# Nanobody substitutions against a DUF1840 domain-containing protein

The nanobody covered a surface of the DUF1840 domain-containing protein made up of its N-terminus, a hydrophobic strand with flanking loops, and parts of two helices. All statements about binding here, structures and outcomes alike, come from computational prediction rather than measurement.

Target sequence: MLYKFKSKAAADLIMLEPQGRQILEIIGKTPGSNGIVTAAQIPGAISALEAAVAASEAQPPAQEGKEAEDEDDQGNRAESVKLRQRAAPFIDMLRKSAAEQADVVWGV

Starting nanobody: EVQLVESGGGLVQPGRSLTLSCAASGFISDSDTVGWYRQAPGKQRELVAAIAFGDTQYADSVKGRFTISRDNAKNSIYLQMNSLRPEDTALYYCAAYDNRRGPDYWGQGTQVTVSS

Computed backbone of the complex, before any changes:
């Protein structure tokens, strides 16, 4: 399945399931078929995503709960770059939504 | 406006390989999600593979056998299908999802038949 995030303030955002799950876990939401980030929750969600991106780019440790058994740093760096790429469009959606006091929803 | 044209389908024996191609007639950026879907007779359409920014996702039934790829220079998306099985028989569609409020785009499909 693919995630489709919707907001009245922004165009729909399609994400692959693994990356959408990672984003939702970072902002403290349970990954699932539907849900919501309310306008009130958006500032915290942006802060969490920006912190996760900054942490992933500063160091290559596998402290985010990924379980690449027996390998060291190769996957960590590739995932750091991809997290930045994935988080940026979602952060943009969140910023636009916050500016209009709109919620971000999926599965609806 | 984007138009998608699939090709490369055909009749093949089990265990053989095919490469499906999807040519796009409009611009598709790296941020757009592109996918291959399939629909067998009497079944619902299912996602087979998707790609965005070089990240990929596959249906469990095709993992390890199918590979999706994108060639931005040719504005084309490919599905390499190896170790084909009779249950892979379906009409295969290419789809593109426009992040800038465009509609989803779909091709007309290309038939893959895996049979002795």
């Amino acid at each position: 399945m693919l995630y489709k995030f919707k907001s009245k303030a922004a165009a729909d955002l399609i994400m692959l399931e693994p990356q959408g799950r990672q984003i939702l876990e970072i902002i403290g939401k349970t990954p699932g078929s539907n849900g919501i980030v309310t306008a009130a929750q958006i500032p915290g969600a942006i802060s969490a995503l920006e912190a996760a991106v900054a942490a992933s780019e500063a160091q290559p440790p596998a402290q985010e709960g990924k379980e690449a058994e027996d390998e060291d740093d190769q996957g960590n760096r590739a995932e750091s770059v991809k997290l930045r790429q994935r988080a940026a469009p979602f952060i943009d959606m969140l910023r636009k939504s916050a500016a209009e006091q709109a919620d971000v929803v999926w599965g609806v | 406006e984007v138009q998608l044209v699939e090709s490369g389908g055909g009749l093949v024996q089990p265990g053989r390989s095919l490469t499906l191609s999807c040519a796009a007639s409009g611009f598709i950026s790296d941020s757009d999600t592109v996918g291959w879907y399939r629909q067998a007779p009497g079944k619902q359409r299912e996602l087979v593979a998707a790609i965005a920014f070089g990240d990929t996702q596959y249906a469990d039934s095709v993992k390890g056998r199918f590979t999706i790829s994108r060639d931005n220079a040719k504005n084309s998306i490919y599905l390499q299908m190896n170790s084909l099985r009779p249950e892979d028989t379906a009409l295969y569609y290419c789809a593109a999802y426009d992040n800038r409020r465009g509609p989803d785009y779909w091709g007309q499909g290309t038939q893959v038949t895996v049979s002795s």

Numbering is sequential along each chain and follows no antibody scheme. At the start, binder Thr33 and Tyr97 rested on target Ile14, framework Leu47 lay against target Leu2, and CDR2 reached the N-terminus and the helices. Each candidate was made from the running best and compared with it.

## A52Q

Binder Ala52, in CDR2, lay against target Leu16, and its backbone hydrogen-bonded to target Arg86. With glutamine, the candidate ranked higher and became the running best. Gln52 kept the Leu16 contact, and both it and binder Thr33 formed hydrogen bonds to the backbone of target Ile14. The longer, polar side chain probably helped by reaching strand backbone that a methyl group could not satisfy.

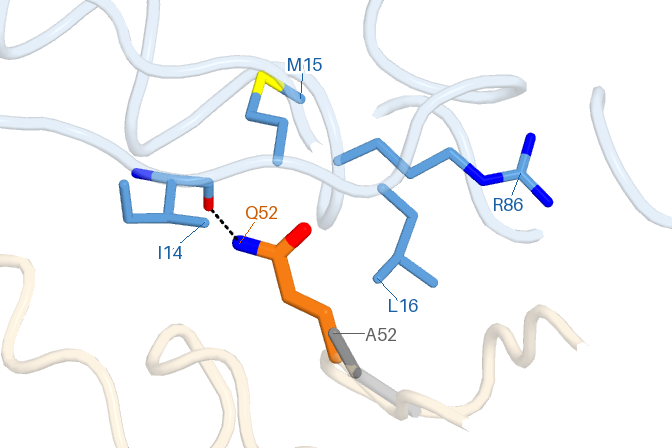
A52Q is shown with the old side chain in gray, the new one in orange, and target Ile14, Met15, Leu16 and Arg86 in blue. Throughout, dashed lines are the polar contacts of just the one model drawn; some don't hold up in repeat predictions, and the text doesn't count them.

## I51V

Next door, binder Ile51 only grazed target Leu16. Shortening it to valine left the ranking essentially unchanged, and the substitution was not kept. Val51 made the same marginal contact, suggesting that the missing carbon contributed little.

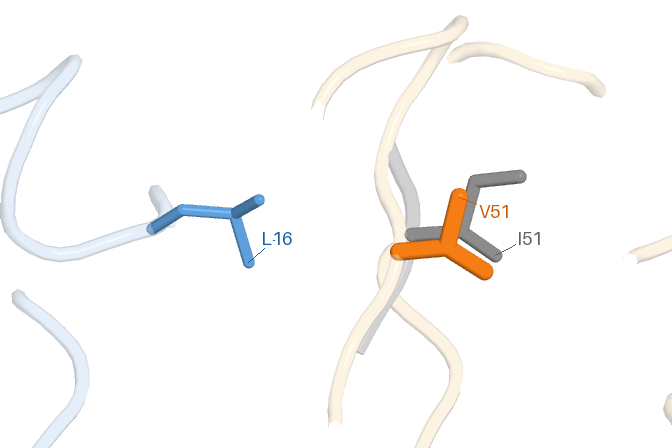
I51V is shown beside target Leu16.

## D98F

Binder Asp98, in CDR3, scarcely reached target Asp12. The phenylalanine candidate was predicted to bind about as well, so the running best stood. The ring found nothing substantial to rest on. Elsewhere, binder Arg101 gained a hydrogen bond to the backbone of target Lys8 while Thr33 lost its bond to target Ile14, perhaps an even exchange.

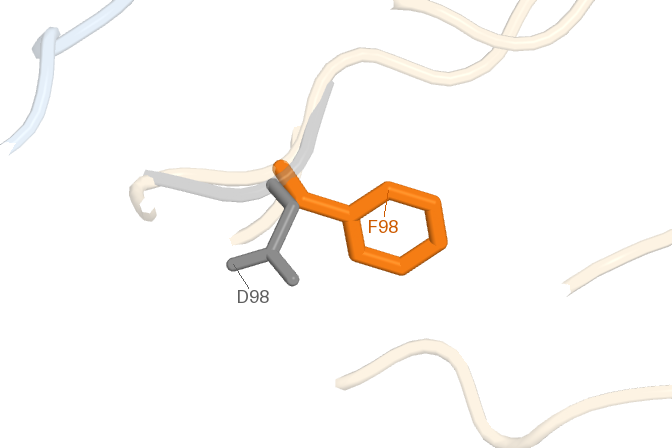
D98F is shown with no target residue near enough to draw.

## T33V+R101T

Binder Thr33, in CDR1, touched target Ile14 and hydrogen-bonded to its backbone, while Arg101 in CDR3 brushed target Ala11. The pair made the nanobody more likely to bind, by the model, and both were carried forward. Val33 nestled among target Leu2, Ile14 and Leu16, and Thr101 lightly touched target Lys4, Lys6 and Asp12. Binder Gln52 added a hydrogen bond to the Leu16 backbone. Valine plausibly suited that aliphatic patch, although neither substitution was tested alone.

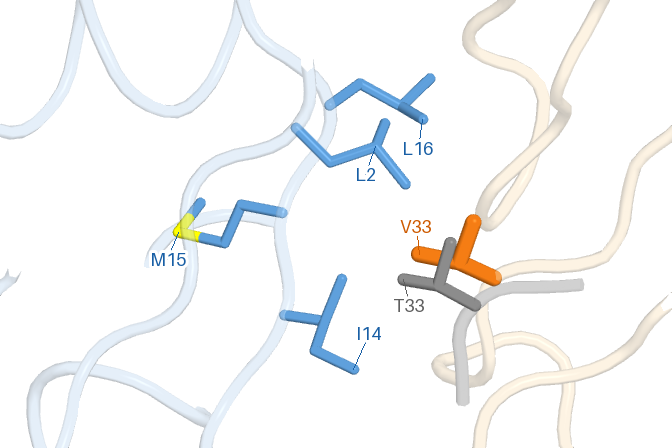
T33V is shown with target Leu2, Ile14, Met15 and Leu16.

## N99Y

Binder Asn99, in CDR3, had only glancing contacts with target Ala11, Asp12 and Ile14. Tyrosine ranked lower and was dropped. Its ring did settle against target Leu13, so the contacts did not explain the decline.

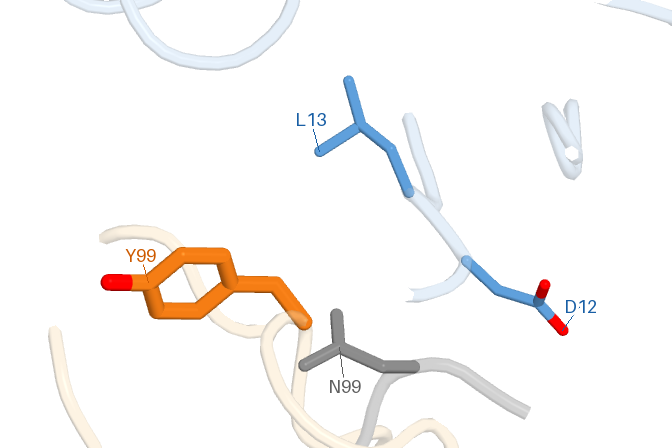
N99Y is shown near target Asp12 and Leu13, with the old binder laid onto the new pose.

## Q52V

Binder Gln52 lay on target Leu16 and hydrogen-bonded to the target backbone at Ile14 and Leu16. With valine, predicted binding was far worse, and glutamine stayed. The model could not place this candidate reliably. Like the original alanine, valine lacks a hydrogen-bonding side chain, and its branching may have added a problem of fit.

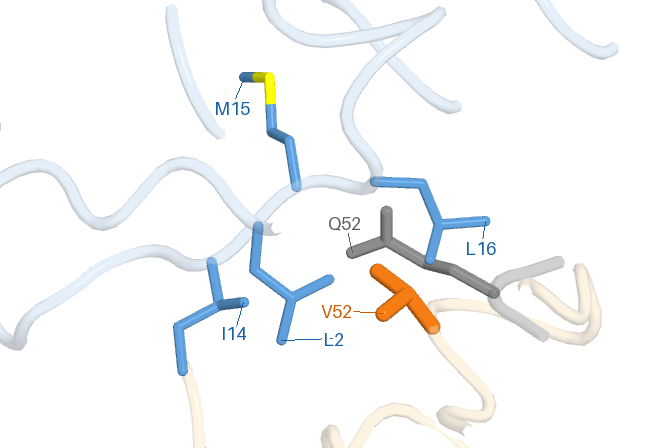
Q52V is shown with target Leu2, Ile14, Met15 and Leu16.

## Q57Y+Y97H

Binder Gln57, in CDR2, leaned on target Glu17 and hydrogen-bonded to the target backbone at Met1 and Glu17. Tyr97, in CDR3, covered target Leu2 and Ile14. This candidate ranked far lower and was discarded. Tyr57 touched Met1 and bonded to its backbone but lost Glu17, while His97 retained only Ile14. Breaking the bridge between Met1 and Glu17 was a plausible cost, though the two substitutions could not be separated here.

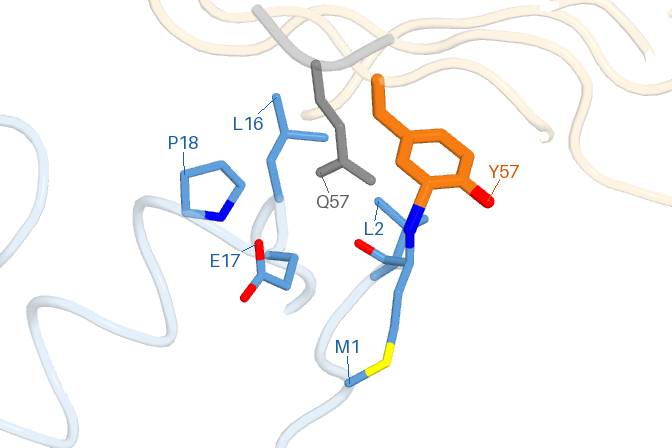
Q57Y is shown with target Met1, Leu2, Leu16, Glu17 and Pro18.

## R100N

Binder Arg100, in CDR3, skimmed target Asp12. Asparagine made no appreciable difference to the ranking and was not adopted. It had no consistent target contact, which suggested that the arginine had gained little from the nearby acid.

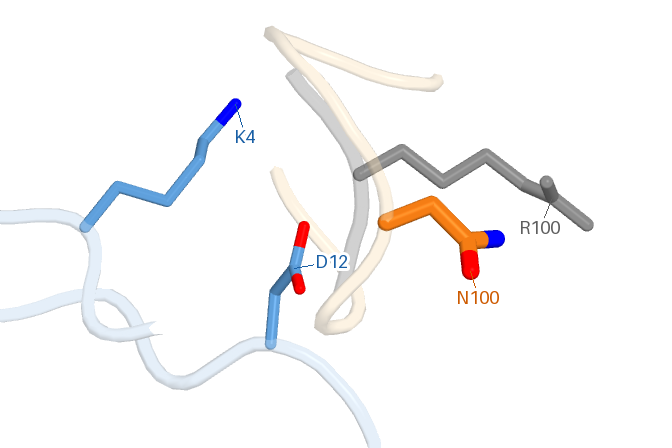
R100N is shown near target Lys4 and Asp12.

## Q57E

Binder Gln57, bridging the backbones of target Met1 and Glu17, was exchanged for its acidic counterpart. By the model, the result was less likely to bind, so it was set aside. Glu57 touched Met1 and kept the hydrogen bond to Glu17, but lost the one to Met1. Its carboxylate also sat near that of target Glu17, and repulsion probably added to the loss.

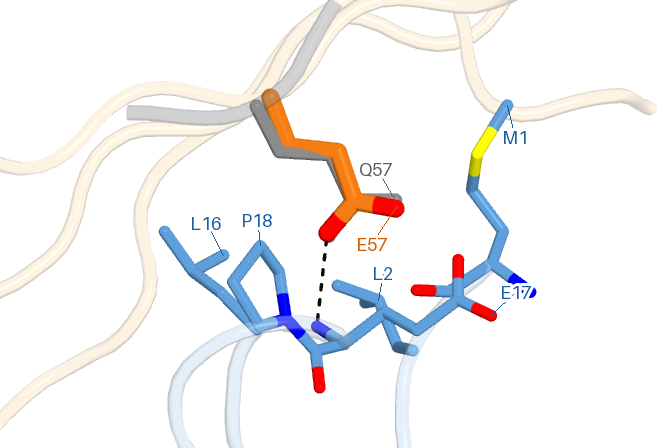
Q57E is shown with target Met1, Leu2, Leu16, Glu17 and Pro18.

## Q52V+T101I

Binder Gln52 held the target backbone at Ile14 and Leu16, whereas Thr101 only brushed target Lys4, Lys6 and Asp12. Replacing both gave a candidate that ranked far lower and was not kept. No dependable pose emerged. Q52V alone had behaved the same way, so little could be inferred about isoleucine.

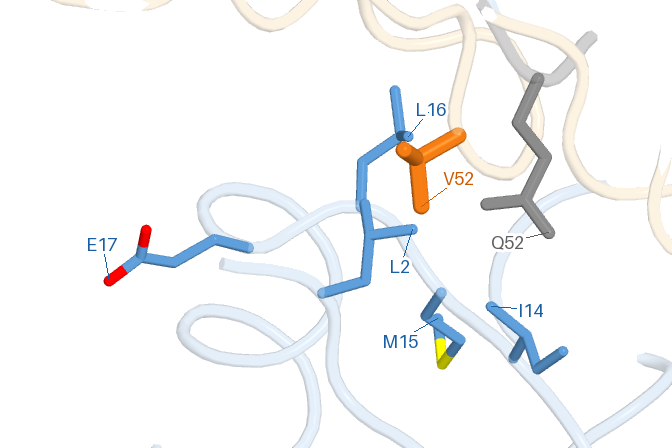
Q52V is shown with target Leu2, Ile14, Met15, Leu16 and Glu17, with the variant laid onto the earlier design's pose.

## Q57K+R100N

Binder Gln57 linked target Met1 and Glu17, and Arg100 lay at the fringe by target Asp12. The double substitution was predicted to bind far worse, leaving the running best in place. Its position on the target was uncertain. Because R100N alone had been neutral, lysine was the likelier cause: a charge opposite to that of Glu17 apparently could not replace an amide able to both donate and accept hydrogen bonds.

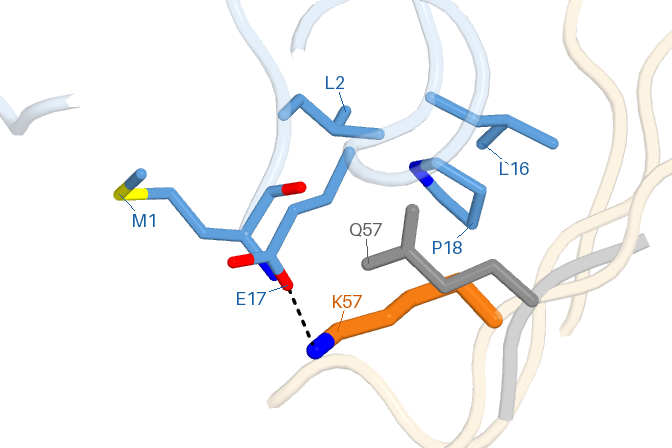
Q57K is shown with target Met1, Leu2, Leu16, Glu17 and Pro18.

## V33I+A50W

Binder Val33 sat among target Leu2, Ile14 and Leu16, and Ala50 in CDR2 just reached the same leucines. Enlarging both made binding far less likely, by the model, and neither change was retained. There was no trustworthy pose to inspect. The added bulk, particularly the tryptophan, may have overfilled the space, but neither substitution was isolated.

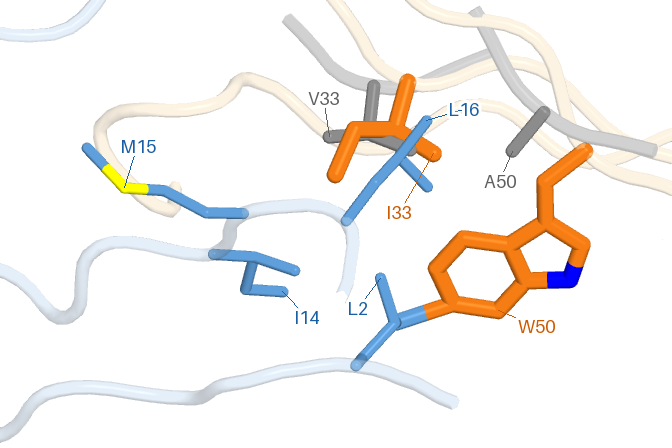
V33I+A50W is shown with target Leu2, Ile14, Met15 and Leu16.

## Y97H+R100K

Binder Tyr97 rested on target Leu2 and Ile14, while Arg100 grazed target Asp12. This pair ranked far higher and gave the new running best. His97 lay against Asp12 and Ile14 and hydrogen-bonded to the Asp12 backbone, whereas Lys100 hardly reached target Ala11. Binder Phe53 gained contact with target Pro89, and Val33 lost target Leu16.

The new hydrogen bond was an attractive explanation. However, Y97H was never tested alone and had appeared in a far lower-ranking candidate with Q57Y, so the credit belonged to the pair.

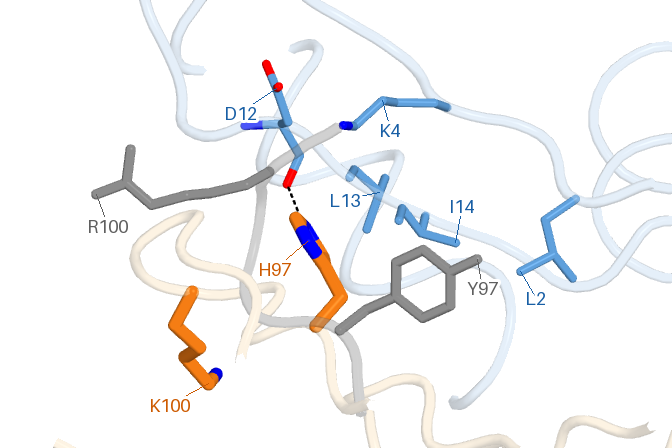
Y97H+R100K is shown with target Leu2, Lys4, Asp12, Leu13 and Ile14.

## F53L

Binder Phe53, in CDR2, spread across target Val81, Gln85, Arg86 and Pro89. Predicted binding was worse with leucine, so phenylalanine stayed. Leu53 reached only Gln85 and Arg86, and binder His97 no longer packed against target Asp12. Hydrophobicity alone seemed insufficient at a site that could accommodate a broad ring.

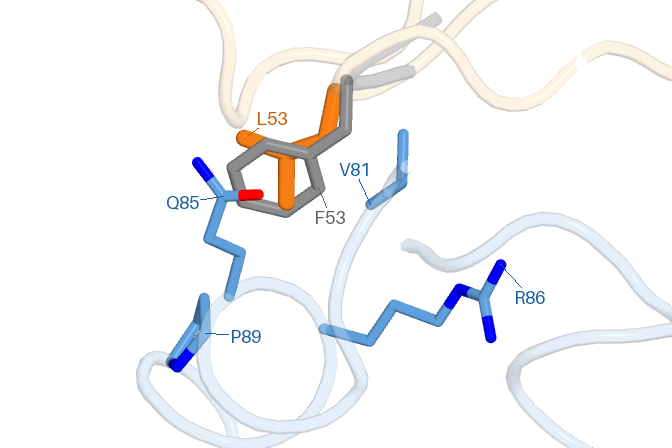
F53L is shown with target Val81, Gln85, Arg86 and Pro89.

## F53H+D55N

Binder Phe53 covered that same patch, while nearby Asp55 touched target Gln19 and Val81 and formed a salt bridge with target Arg86. The candidate ranked lower and was dropped. His53 kept Val81 and Arg86, and Asn55 kept only Gln19. The smaller ring, the lost charge or both were probably responsible, and a new salt bridge from binder Asp104 to target Lys4 did not make up the difference.

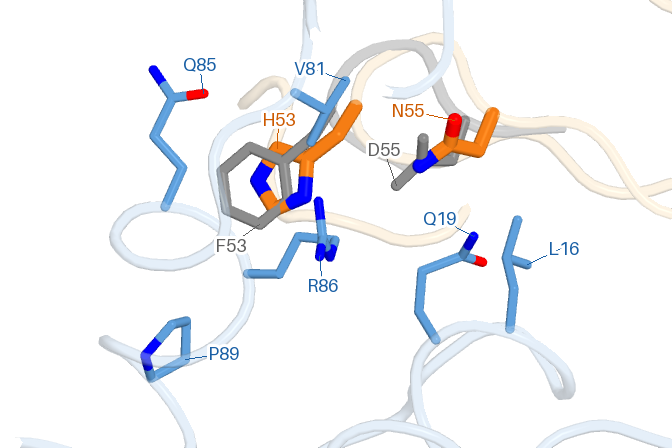
F53H+D55N is shown with target Leu16, Gln19, Val81, Gln85, Arg86 and Pro89.

## V33G+N99Q

In the running best, binder Val33 touched target Ile14, and Asn99 now lay against target Leu13 and hydrogen-bonded to the Ile14 backbone. With both replaced, the nanobody was predicted to bind far worse and was discarded. Gly33 had no stable contact, and Gln99 kept Leu13 without the hydrogen bond. Binder Phe53 also lost target Val81, Arg86 and Pro89, suggesting that the pair had loosened the interface well beyond the strand.

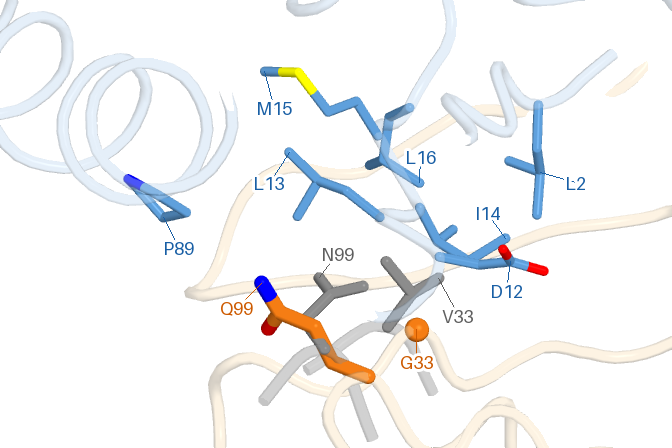
V33G+N99Q is shown with target Leu2, Asp12, Leu13, Ile14, Met15, Leu16 and Pro89.

## F53Q+T101M

Binder Phe53 lay over target Val81, Gln85, Arg86 and Pro89, and Thr101 now skimmed only target Ala11. The ranking fell far lower, and both substitutions were rejected. Gln53 merely brushed target Lys82, while Met101 settled on Ala11. Binder His97 lost its hold on target Asp12, although Val33 regained target Leu2 and Leu16 and Asp55 formed a salt bridge with Lys82. Losing the ring likely hurt, but methionine may have contributed.

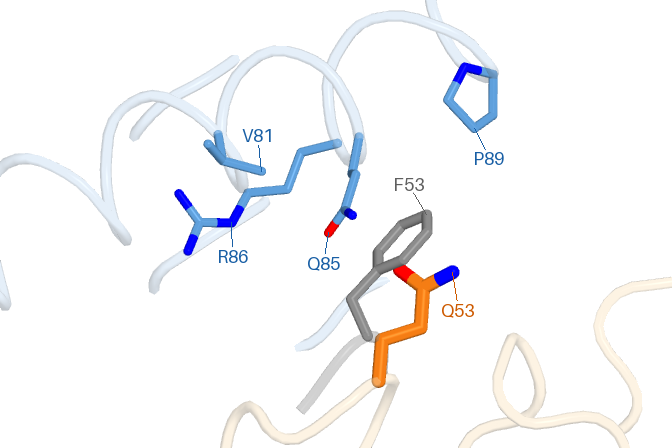
F53Q is shown with target Val81, Gln85, Arg86 and Pro89.

## T101D

Binder Thr101, with its faint contact to target Ala11, was changed alone. Aspartate left the nanobody less likely to bind, by the model, and threonine stayed. Asp101 rested on Ala11, and binder Val33 and Asp55 made the same gains as in the preceding candidate. However, Phe53 lost target Val81, and His97 again lost its packing and hydrogen bond with target Asp12. Closer contact at Ala11 may have shifted CDR3 at the histidine's expense.

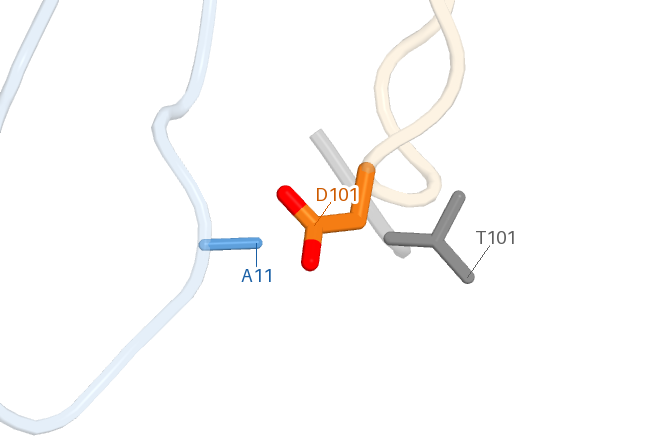
T101D is shown beside target Ala11.

## T33V+A52Q+Y97H+R100K+R101T

The best design overall carried these five substitutions. It ranked far higher than the start, and its interface was predicted with confidence.

Final nanobody: EVQLVESGGGLVQPGRSLTLSCAASGFISDSDVVGWYRQAPGKQRELVAAIQFGDTQYADSVKGRFTISRDNAKNSIYLQMNSLRPEDTALYYCAAHDNKTGPDYWGQGTQVTVSS

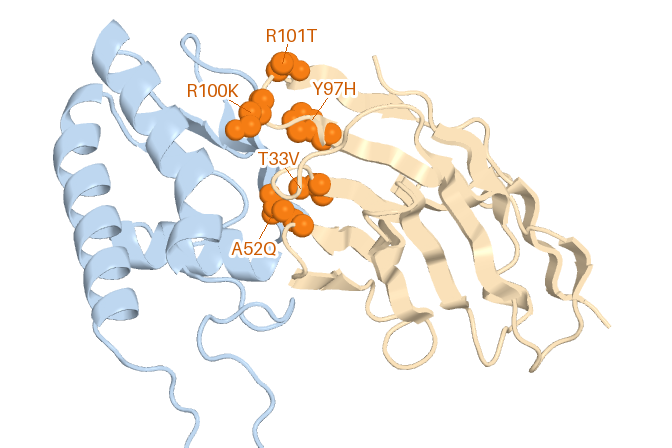
The final complex is shown with the target in pale blue, the binder in pale orange, and side chains that differ from the start as orange spheres.

The predictions favored a binder whose polar side chains hydrogen-bonded to the target's backbone: Gln52 to target Ile14 and Leu16, Gln57 to target Met1 and Glu17, His97 to target Asp12, and Asn99 to target Ile14. Around those bonds, the preferred design had a compact hydrophobic Val33 on target Ile14, framework Leu47 on target Leu2, an aromatic Phe53 across target Val81, Gln85, Arg86 and Pro89, and an acidic Asp55 paired with that arginine.

Binder positions 51, 98 and 100 tolerated the single substitutions tried. The predictions disfavored valine at 52, charged replacements at 57, smaller or more polar side chains at 53, tyrosine at 99 and aspartate at 101. On the weaker evidence of paired substitutions, they also argued against tyrosine at 57, neutralizing 55, removing the side chain at 33, lengthening 99, and adding bulk at 33 and 50.